The starting design is a 90-residue helical minibinder that lies against a DUF6894 domain-containing protein from Bradyrhizobium, mainly through the binder's third helix.

Target sequence: MRTYYFDMKDGVPARDRVGLAFASDADAIRHSELMAKQIRDRQPIGDVDRHIVIVDDLGKEIHRQAIYPGGV

Starting design: NSSGAMSLEEIAKILKEHYGVDVDSNDVDEVLNAVKRVLAEVEAGLNAAAEEAKKRKGKKYKQIYYPYAIAFSNASYLLFVVEAEKRARQ

Predicted starting complex, target first:
């Protein structure tokens, strides 16, 4: 189990100060996909640059998850 | 190897450290009820922030909304884990 942080960014960062524990990077990435869907469901129209950045407990960025289609 | 989801003890630590809630990690119902309460409070905050965001643009929108969006996603996952653990014990 490792702790992962799910920051939100679209030019202005919002840091996840709590984090969640997952057994692998793959499990954390899967969670970011669900998180992106939750955000899309509440705000179907949003900034295409908005995304989630997964940071591990060593401070390494491991993944960027687009929230809206066409984002990077 | 993958070992599974967060333990009730890990969840109780989050509840204590980040939400100021004490629970007995050996009592799955107490943990479940606490997570449900935290999630409800976070969801109310998220909905209020989303309504305020419709009135504002730019930096203030992100400063208000994003922390609640993160907290909601985190609390939703905690609920999922505790519900799964309760089902496994039945």
């Amino acid at each position: 189990m490792r702790t992962y942080y799910f920051d939100m960014k679209d030019g202005v960062p919002a840091r996840d100060r709590v984090g969640l524990a997952f057994a692998s990077d793959a499990d954390a990435i899967r969670h970011s996909e669900l998180m992106a869907k939750q955000i899309r469901d509440r705000q179907p129209i949003g900034d295409v640059d908005r995304h989630i950045v997964i940071v591990d407990d060593l401070g390494k960025e491991i993944h960027r998850q687009a929230i809206y289609p066409g984002g990077v | 190897n993958s070992s599974g989801a967060m333990s009730l003890e890990e969840i109780a630590k989050i509840l204590k450290e980040h939400y100021g809630v004490d629970v007995d990690s050996n009592d799955v119902d107490e943990v479940l009820n606490a997570v449900k309460r935290v999630l409800a409070e976070v969801e109310a905050g998220l909905n209020a922030a989303a309504e305020e965001a419709k009135k504002r643009k730019g930096k203030k929108y992100k400063q208000i909304y994003y922390p609640y969006a993160i907290a909601f996603s985190n609390a939703s996952y905690l609920l999922f884990v505790v519900e799964a653990e309760k089902r496994a014990r039945q």

All structures and outcomes here are computed predictions, with nothing measured in a laboratory.

Along helix 3, binder Tyr66 and Ile70 meet target Met8 and Ala14, while binder Tyr77 rests against target Leu20, Phe22 and His31. Helix 1 touches target Val18, and helix 2 engages target Arg42. Below, residues belong to the binder unless marked as the target's.

## Trial 1

Q: Lys62 forms a salt bridge with target Asp10, and Ala69 grazes target Met8 and Met35. What do p.Lys62Gln and p.Ala69Leu, both in helix 3, do?

A: Predicted affinity falls sharply. Gln62 hydrogen-bonds to target Arg50 and Leu69 meets target Ile39, but positions 62 and 66 both lose target Asp10. This rearrangement may be costly, though neither substitution is tested alone here.

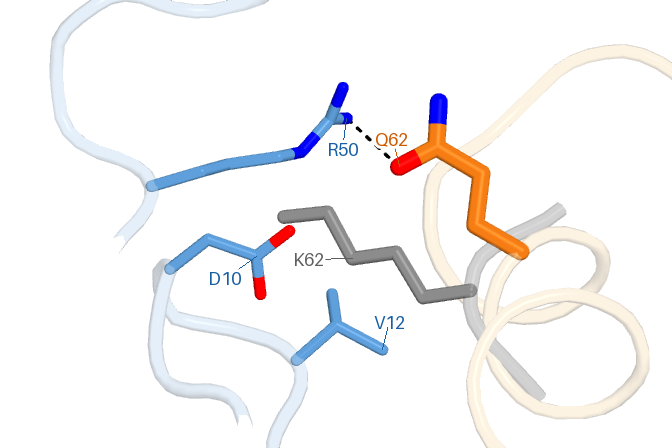
p.Lys62Gln near target Asp10, Val12 and Arg50, with the old side chain gray, the new orange and target residues blue. Here and below, any dashes link polar atoms that lie close in one sampled model; the text counts only contacts that most of the models share.

## Trial 2

Q: Tyr66 hydrogen-bonds to target Asp10 and Arg50, and Ile70 nestles among target Met8, Ala14, Asp16 and Met35. What follows from p.Tyr66Arg with p.Ile70Lys?

A: The variant ranks far lower and cannot be placed reliably on the target. Two positive charges probably suit this partly nonpolar patch poorly, especially beside target Arg50.

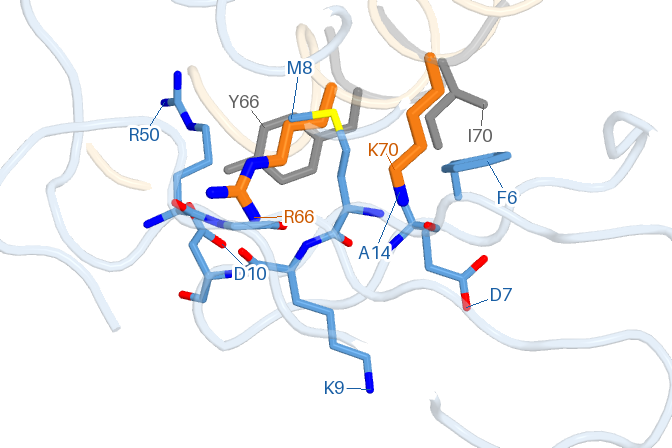
p.Tyr66Arg and p.Ile70Lys, overlaid on the working design's pose near target Met8, Asp10 and Arg50.

## Trial 3

Q: Ile14 in helix 1 rests on target Val18, while Tyr61 in helix 3 skims target Gln43 and Arg50. How do p.Ile14Val and p.Tyr61Leu fare?

A: Computed binding goes down. Val14 scarcely reaches target Val18, and Leu61 makes no consistent contact. Reduced packing at either position could be responsible.

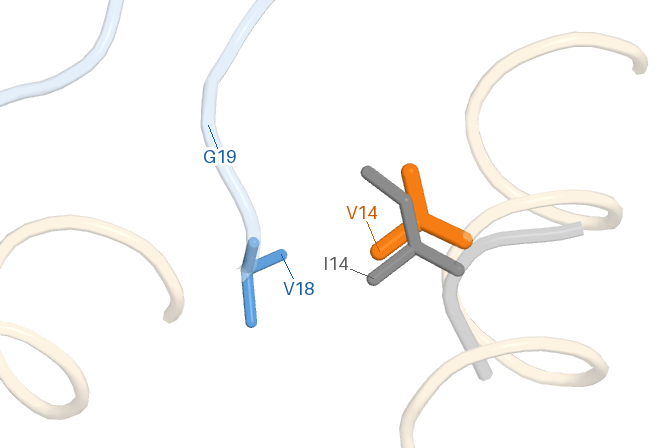
p.Ile14Val beside target Val18 and Gly19.

## Trial 4

Q: His18 in helix 1 also leans on target Val18. What happens when p.His18Asp accompanies p.Tyr61Gln, which replaces the ring near target Gln43 and Arg50?

A: Predicted affinity is much lower, and no dependable binding arrangement emerges. A carboxylate against nonpolar valine is plausibly unfavorable, but losing Tyr61 may matter too.

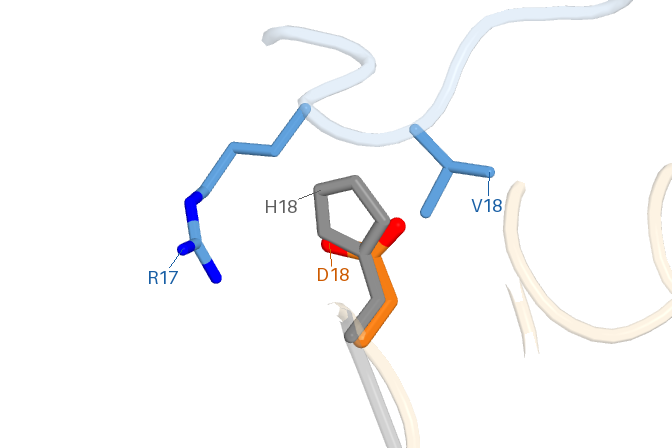
p.His18Asp beside target Arg17 and Val18.

## Trial 5

Q: What does p.His18Val do alone, replacing the histidine ring on target Val18 with a small nonpolar group?

A: The variant is predicted to bind far more weakly. Val18 of the binder still touches target Val18, so the contacts do not explain the drop. Histidine's shape or polarity may be important.

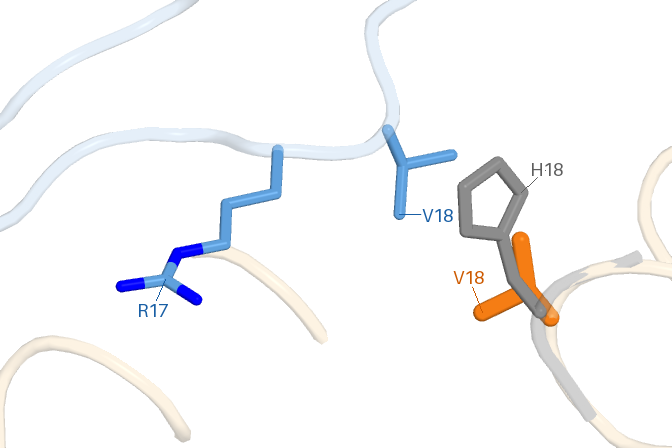
p.His18Val beside target Arg17 and Val18.

## Trial 6

Q: In helix 3, Phe72 brushes target Gln38 and Arg42, while Asn74 hydrogen-bonds to target Asp16 and touches target Leu20. What comes of p.Phe72Tyr with p.Asn74Thr?

A: Predicted affinity rises, and both substitutions enter the working design. Tyr72 settles against target Gln38, and Thr74 retains the target Leu20 contact. Hydrogen bonds from positions 73 and 74 disappear, so improved packing may outweigh them, though the credit cannot be divided.

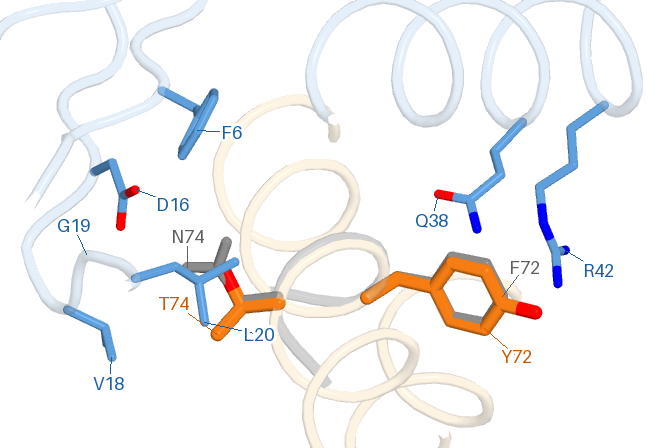
p.Asn74Thr and p.Phe72Tyr with target Asp16, Leu20, Gln38 and Arg42.

## Trial 7

Q: Met6, in the N-terminal loop, lies on target Leu20 and Ala21, and Tyr61 now hydrogen-bonds to target Gln43. How do p.Met6Phe and p.Tyr61Gln compare?

A: Computed binding goes down steeply, leaving the binder's placement uncertain. A rigid ring may fit poorly where flexible methionine sits, or glutamine may fail to replace tyrosine's packing.

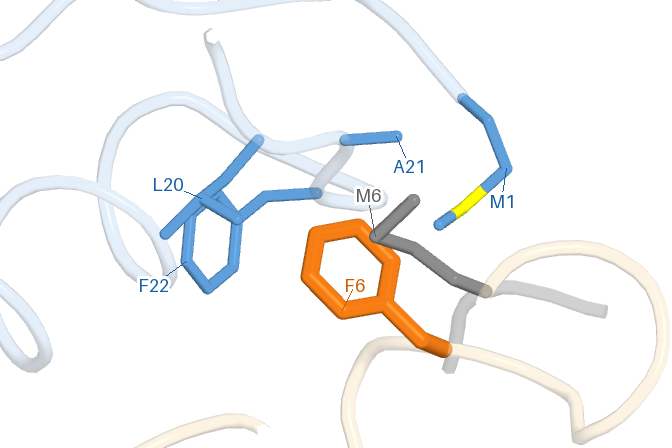
p.Met6Phe near target Leu20, Ala21 and Phe22.

## Trial 8

Q: Ile14 contacts target Val18, and Tyr66 hydrogen-bonds to target Asp10 and Arg50. What is the effect of p.Ile14Met with p.Tyr66Phe?

A: Predicted affinity is about the same, and neither is kept. Met14 makes only glancing contacts, while Phe66 preserves the ring's packing without its hydrogen bonds. The hydroxyl seems dispensable, unless the two substitutions offset each other.

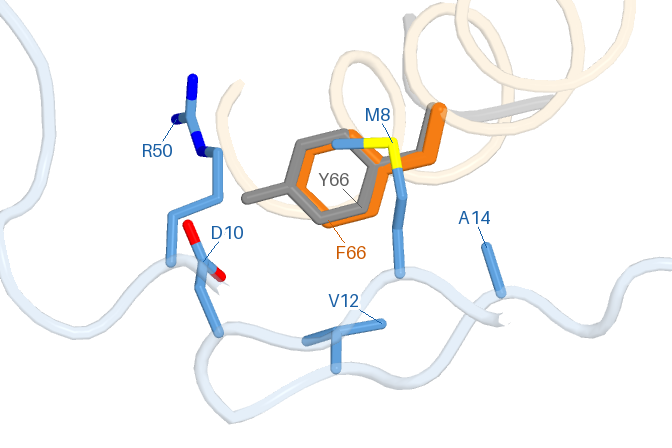
p.Tyr66Phe among target Met8, Asp10, Ala14 and Arg50.

## Trial 9

Q: Leu46 in helix 2 lies along target Arg42. What does p.Leu46Lys do?

A: Predicted affinity falls a long way, with no trustworthy model of the complex. Lysine probably repels the arginine and may compete with it for binder Glu43, its salt-bridge partner.

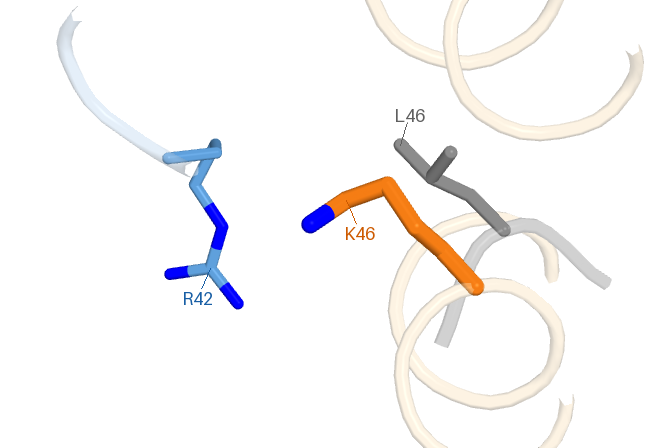
p.Leu46Lys beside target Arg42.

## Trial 10

Q: Neither Pro67 nor Ala75, both in helix 3, consistently touches the target. What results from p.Pro67Ser with p.Ala75Val?

A: The variant is predicted to bind more tightly and becomes the working design. Ser67 just reaches target Ala14, and Val75 has no stable contact. Gln63 gains packing against target Val12 and a hydrogen bond to the backbone of target Pro13, while Lys62 loses target Asp10 and Tyr61 loses its hydrogen bond. Removing proline may let the helix settle differently, although Val75 could also contribute.

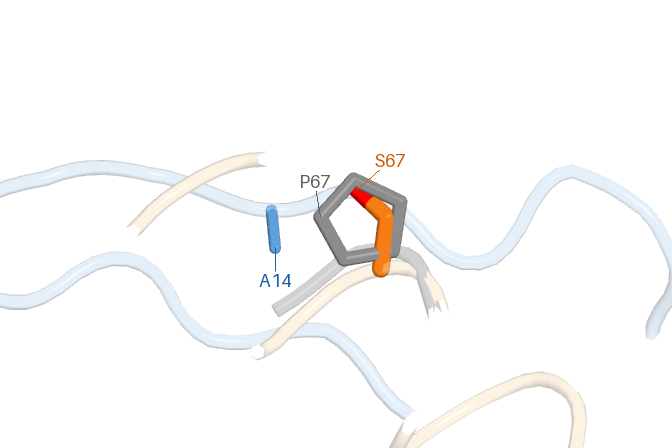
p.Pro67Ser beside target Ala14.

## Trial 11

Q: Ala69 now sits against target Ile39. How does p.Ala69Leu fare by itself?

A: Computed binding holds steady, so alanine stays. Leucine meets the same target residue, suggesting that extra bulk is tolerated. This points toward p.Lys62Gln as the liability in trial 1, though the working design has since changed.

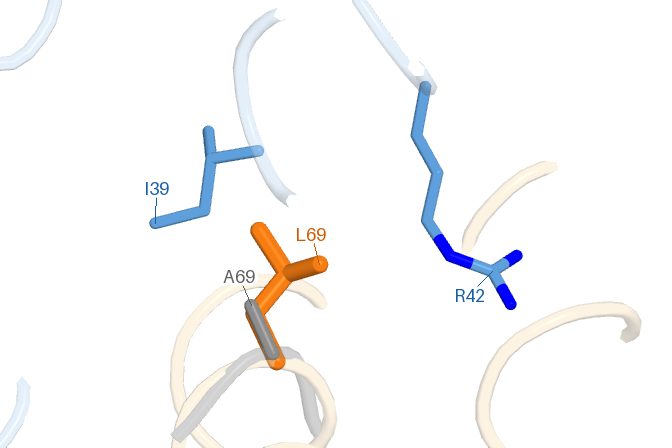
p.Ala69Leu near target Ile39 and Arg42.

## Trial 12

Q: Loop residue Ala5 grazes target Met1, and Lys59 in helix 3 touches target Val12. What do p.Ala5Phe and p.Lys59Leu bring?

A: The variant ranks about level and is not adopted. Both new side chains keep the same contacts, so added hydrophobicity apparently offers little at these edges.

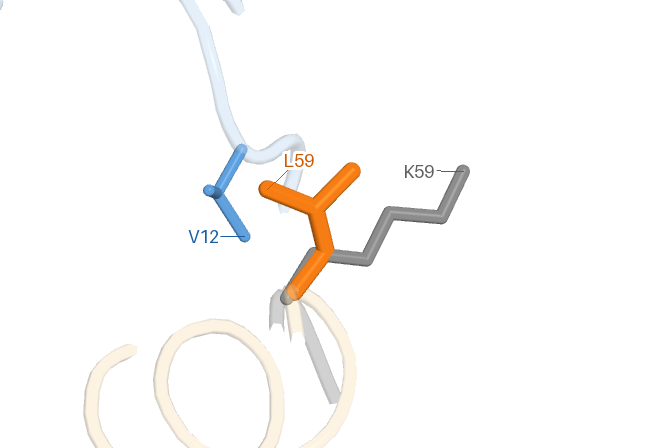
p.Lys59Leu beside target Val12.

## Trial 13

Q: Ile70 contacts target Met8, Ala14, Asp16 and Met35. What happens with p.Ile70Val?

A: Predicted affinity is lower. Valine keeps target Asp16 and Met35 but loses target Met8 and Ala14. Isoleucine's extra carbon probably helps fill this largely nonpolar space.

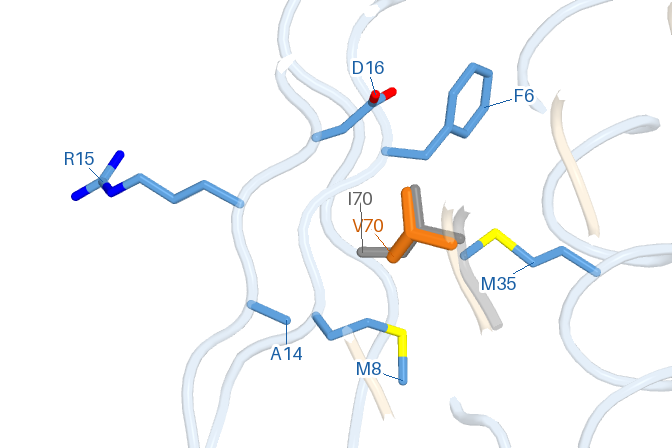
p.Ile70Val among target Met8, Ala14, Asp16 and Met35.

## Trial 14

Q: Ser73 in helix 3 rests against target Met35. What does p.Ser73Ala change?

A: Predicted affinity is essentially unchanged, and serine is retained. Alanine keeps the methionine contact, suggesting that a small side chain suffices without a hydroxyl.

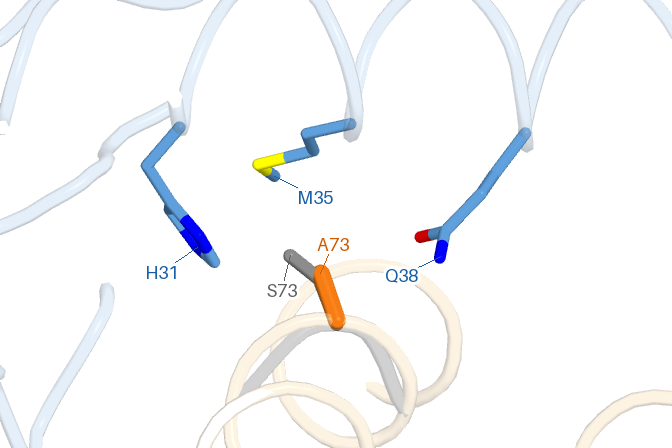
p.Ser73Ala near target His31, Met35 and Gln38.

## Trial 15

Q: Ala50 in helix 2 has no regular target partner, while Ile70 spans target Met8, Ala14, Asp16 and Met35. How does p.Ala50Leu with p.Ile70Val compare?

A: This pair ranks lower. Leu50 only skims target Arg42 and Gln43. Val70 keeps target Met8 this time but again misses target Ala14, making the shorter side chain the likely cause.

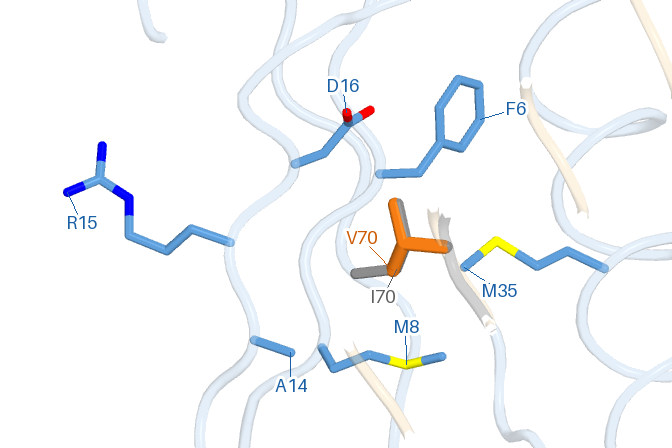
p.Ile70Val with target Phe6, Met8, Ala14 and Met35.

## Trial 16

Q: Tyr66 now lies against target Met8 and Arg50 without hydrogen bonds. What follows from p.Tyr66Asn?

A: Computed binding goes up, and the substitution is kept. Asn66 still touches target Met8 and hydrogen-bonds to target Asp10 and Arg50. Lys62 trades its salt bridge with target Asp47 for one with target Asp10, while Ala69 and Tyr72 lose their packing. Since the tyrosine hydroxyl seemed dispensable earlier, the gain may come from a compact polar residue that also leaves room for Lys62.

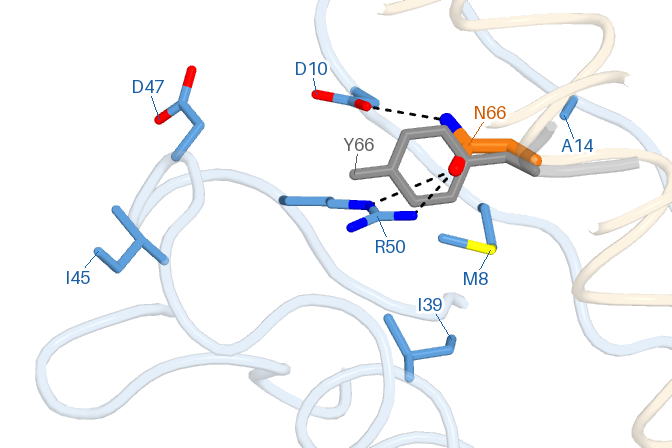
p.Tyr66Asn among target Met8, Asp10, Asp47 and Arg50.

## The resulting design

The best design comes from trial 16 and ranks far higher than the start. It carries p.Tyr66Asn, p.Pro67Ser, p.Phe72Tyr, p.Asn74Thr and p.Ala75Val.

Final sequence: NSSGAMSLEEIAKILKEHYGVDVDSNDVDEVLNAVKRVLAEVEAGLNAAAEEAKKRKGKKYKQIYNSYAIAYSTVSYLLFVVEAEKRARQ

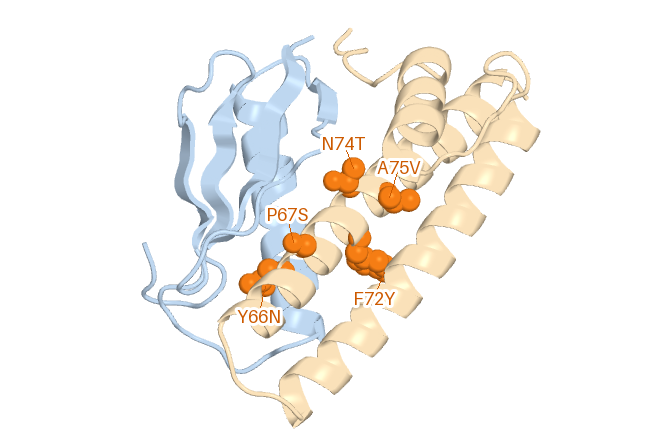
The final complex, with the target pale blue, the binder pale orange and substituted side chains as orange spheres.

The predictions favor a central helix with a largely nonpolar face: isoleucine at 70 between target Met8, Ala14 and Met35, a small residue at 73, and Thr74, Tyr77 and Leu78 on target Leu20. Beside this face, they favor Asn66 at target Asp10 and Arg50, supported by Lys62 and by Gln63 at the adjoining target loop. Tyr72 with Thr74, and Ser67 with Val75, are supported only as pairs, and positions 77 and 78 are untested.

On the flanks, the favored design keeps Met6 on target Leu20, Ile14 and His18 on target Val18, and Glu43, Leu46 and Asn47 around target Arg42. The clearest predicted penalties are for valine at 18 or 70 and lysine at 46. Paired substitutions also caution against placing positive charges at both 66 and 70, and against replacing Tyr61, while extra bulk at 5 or 69 shows no predicted benefit.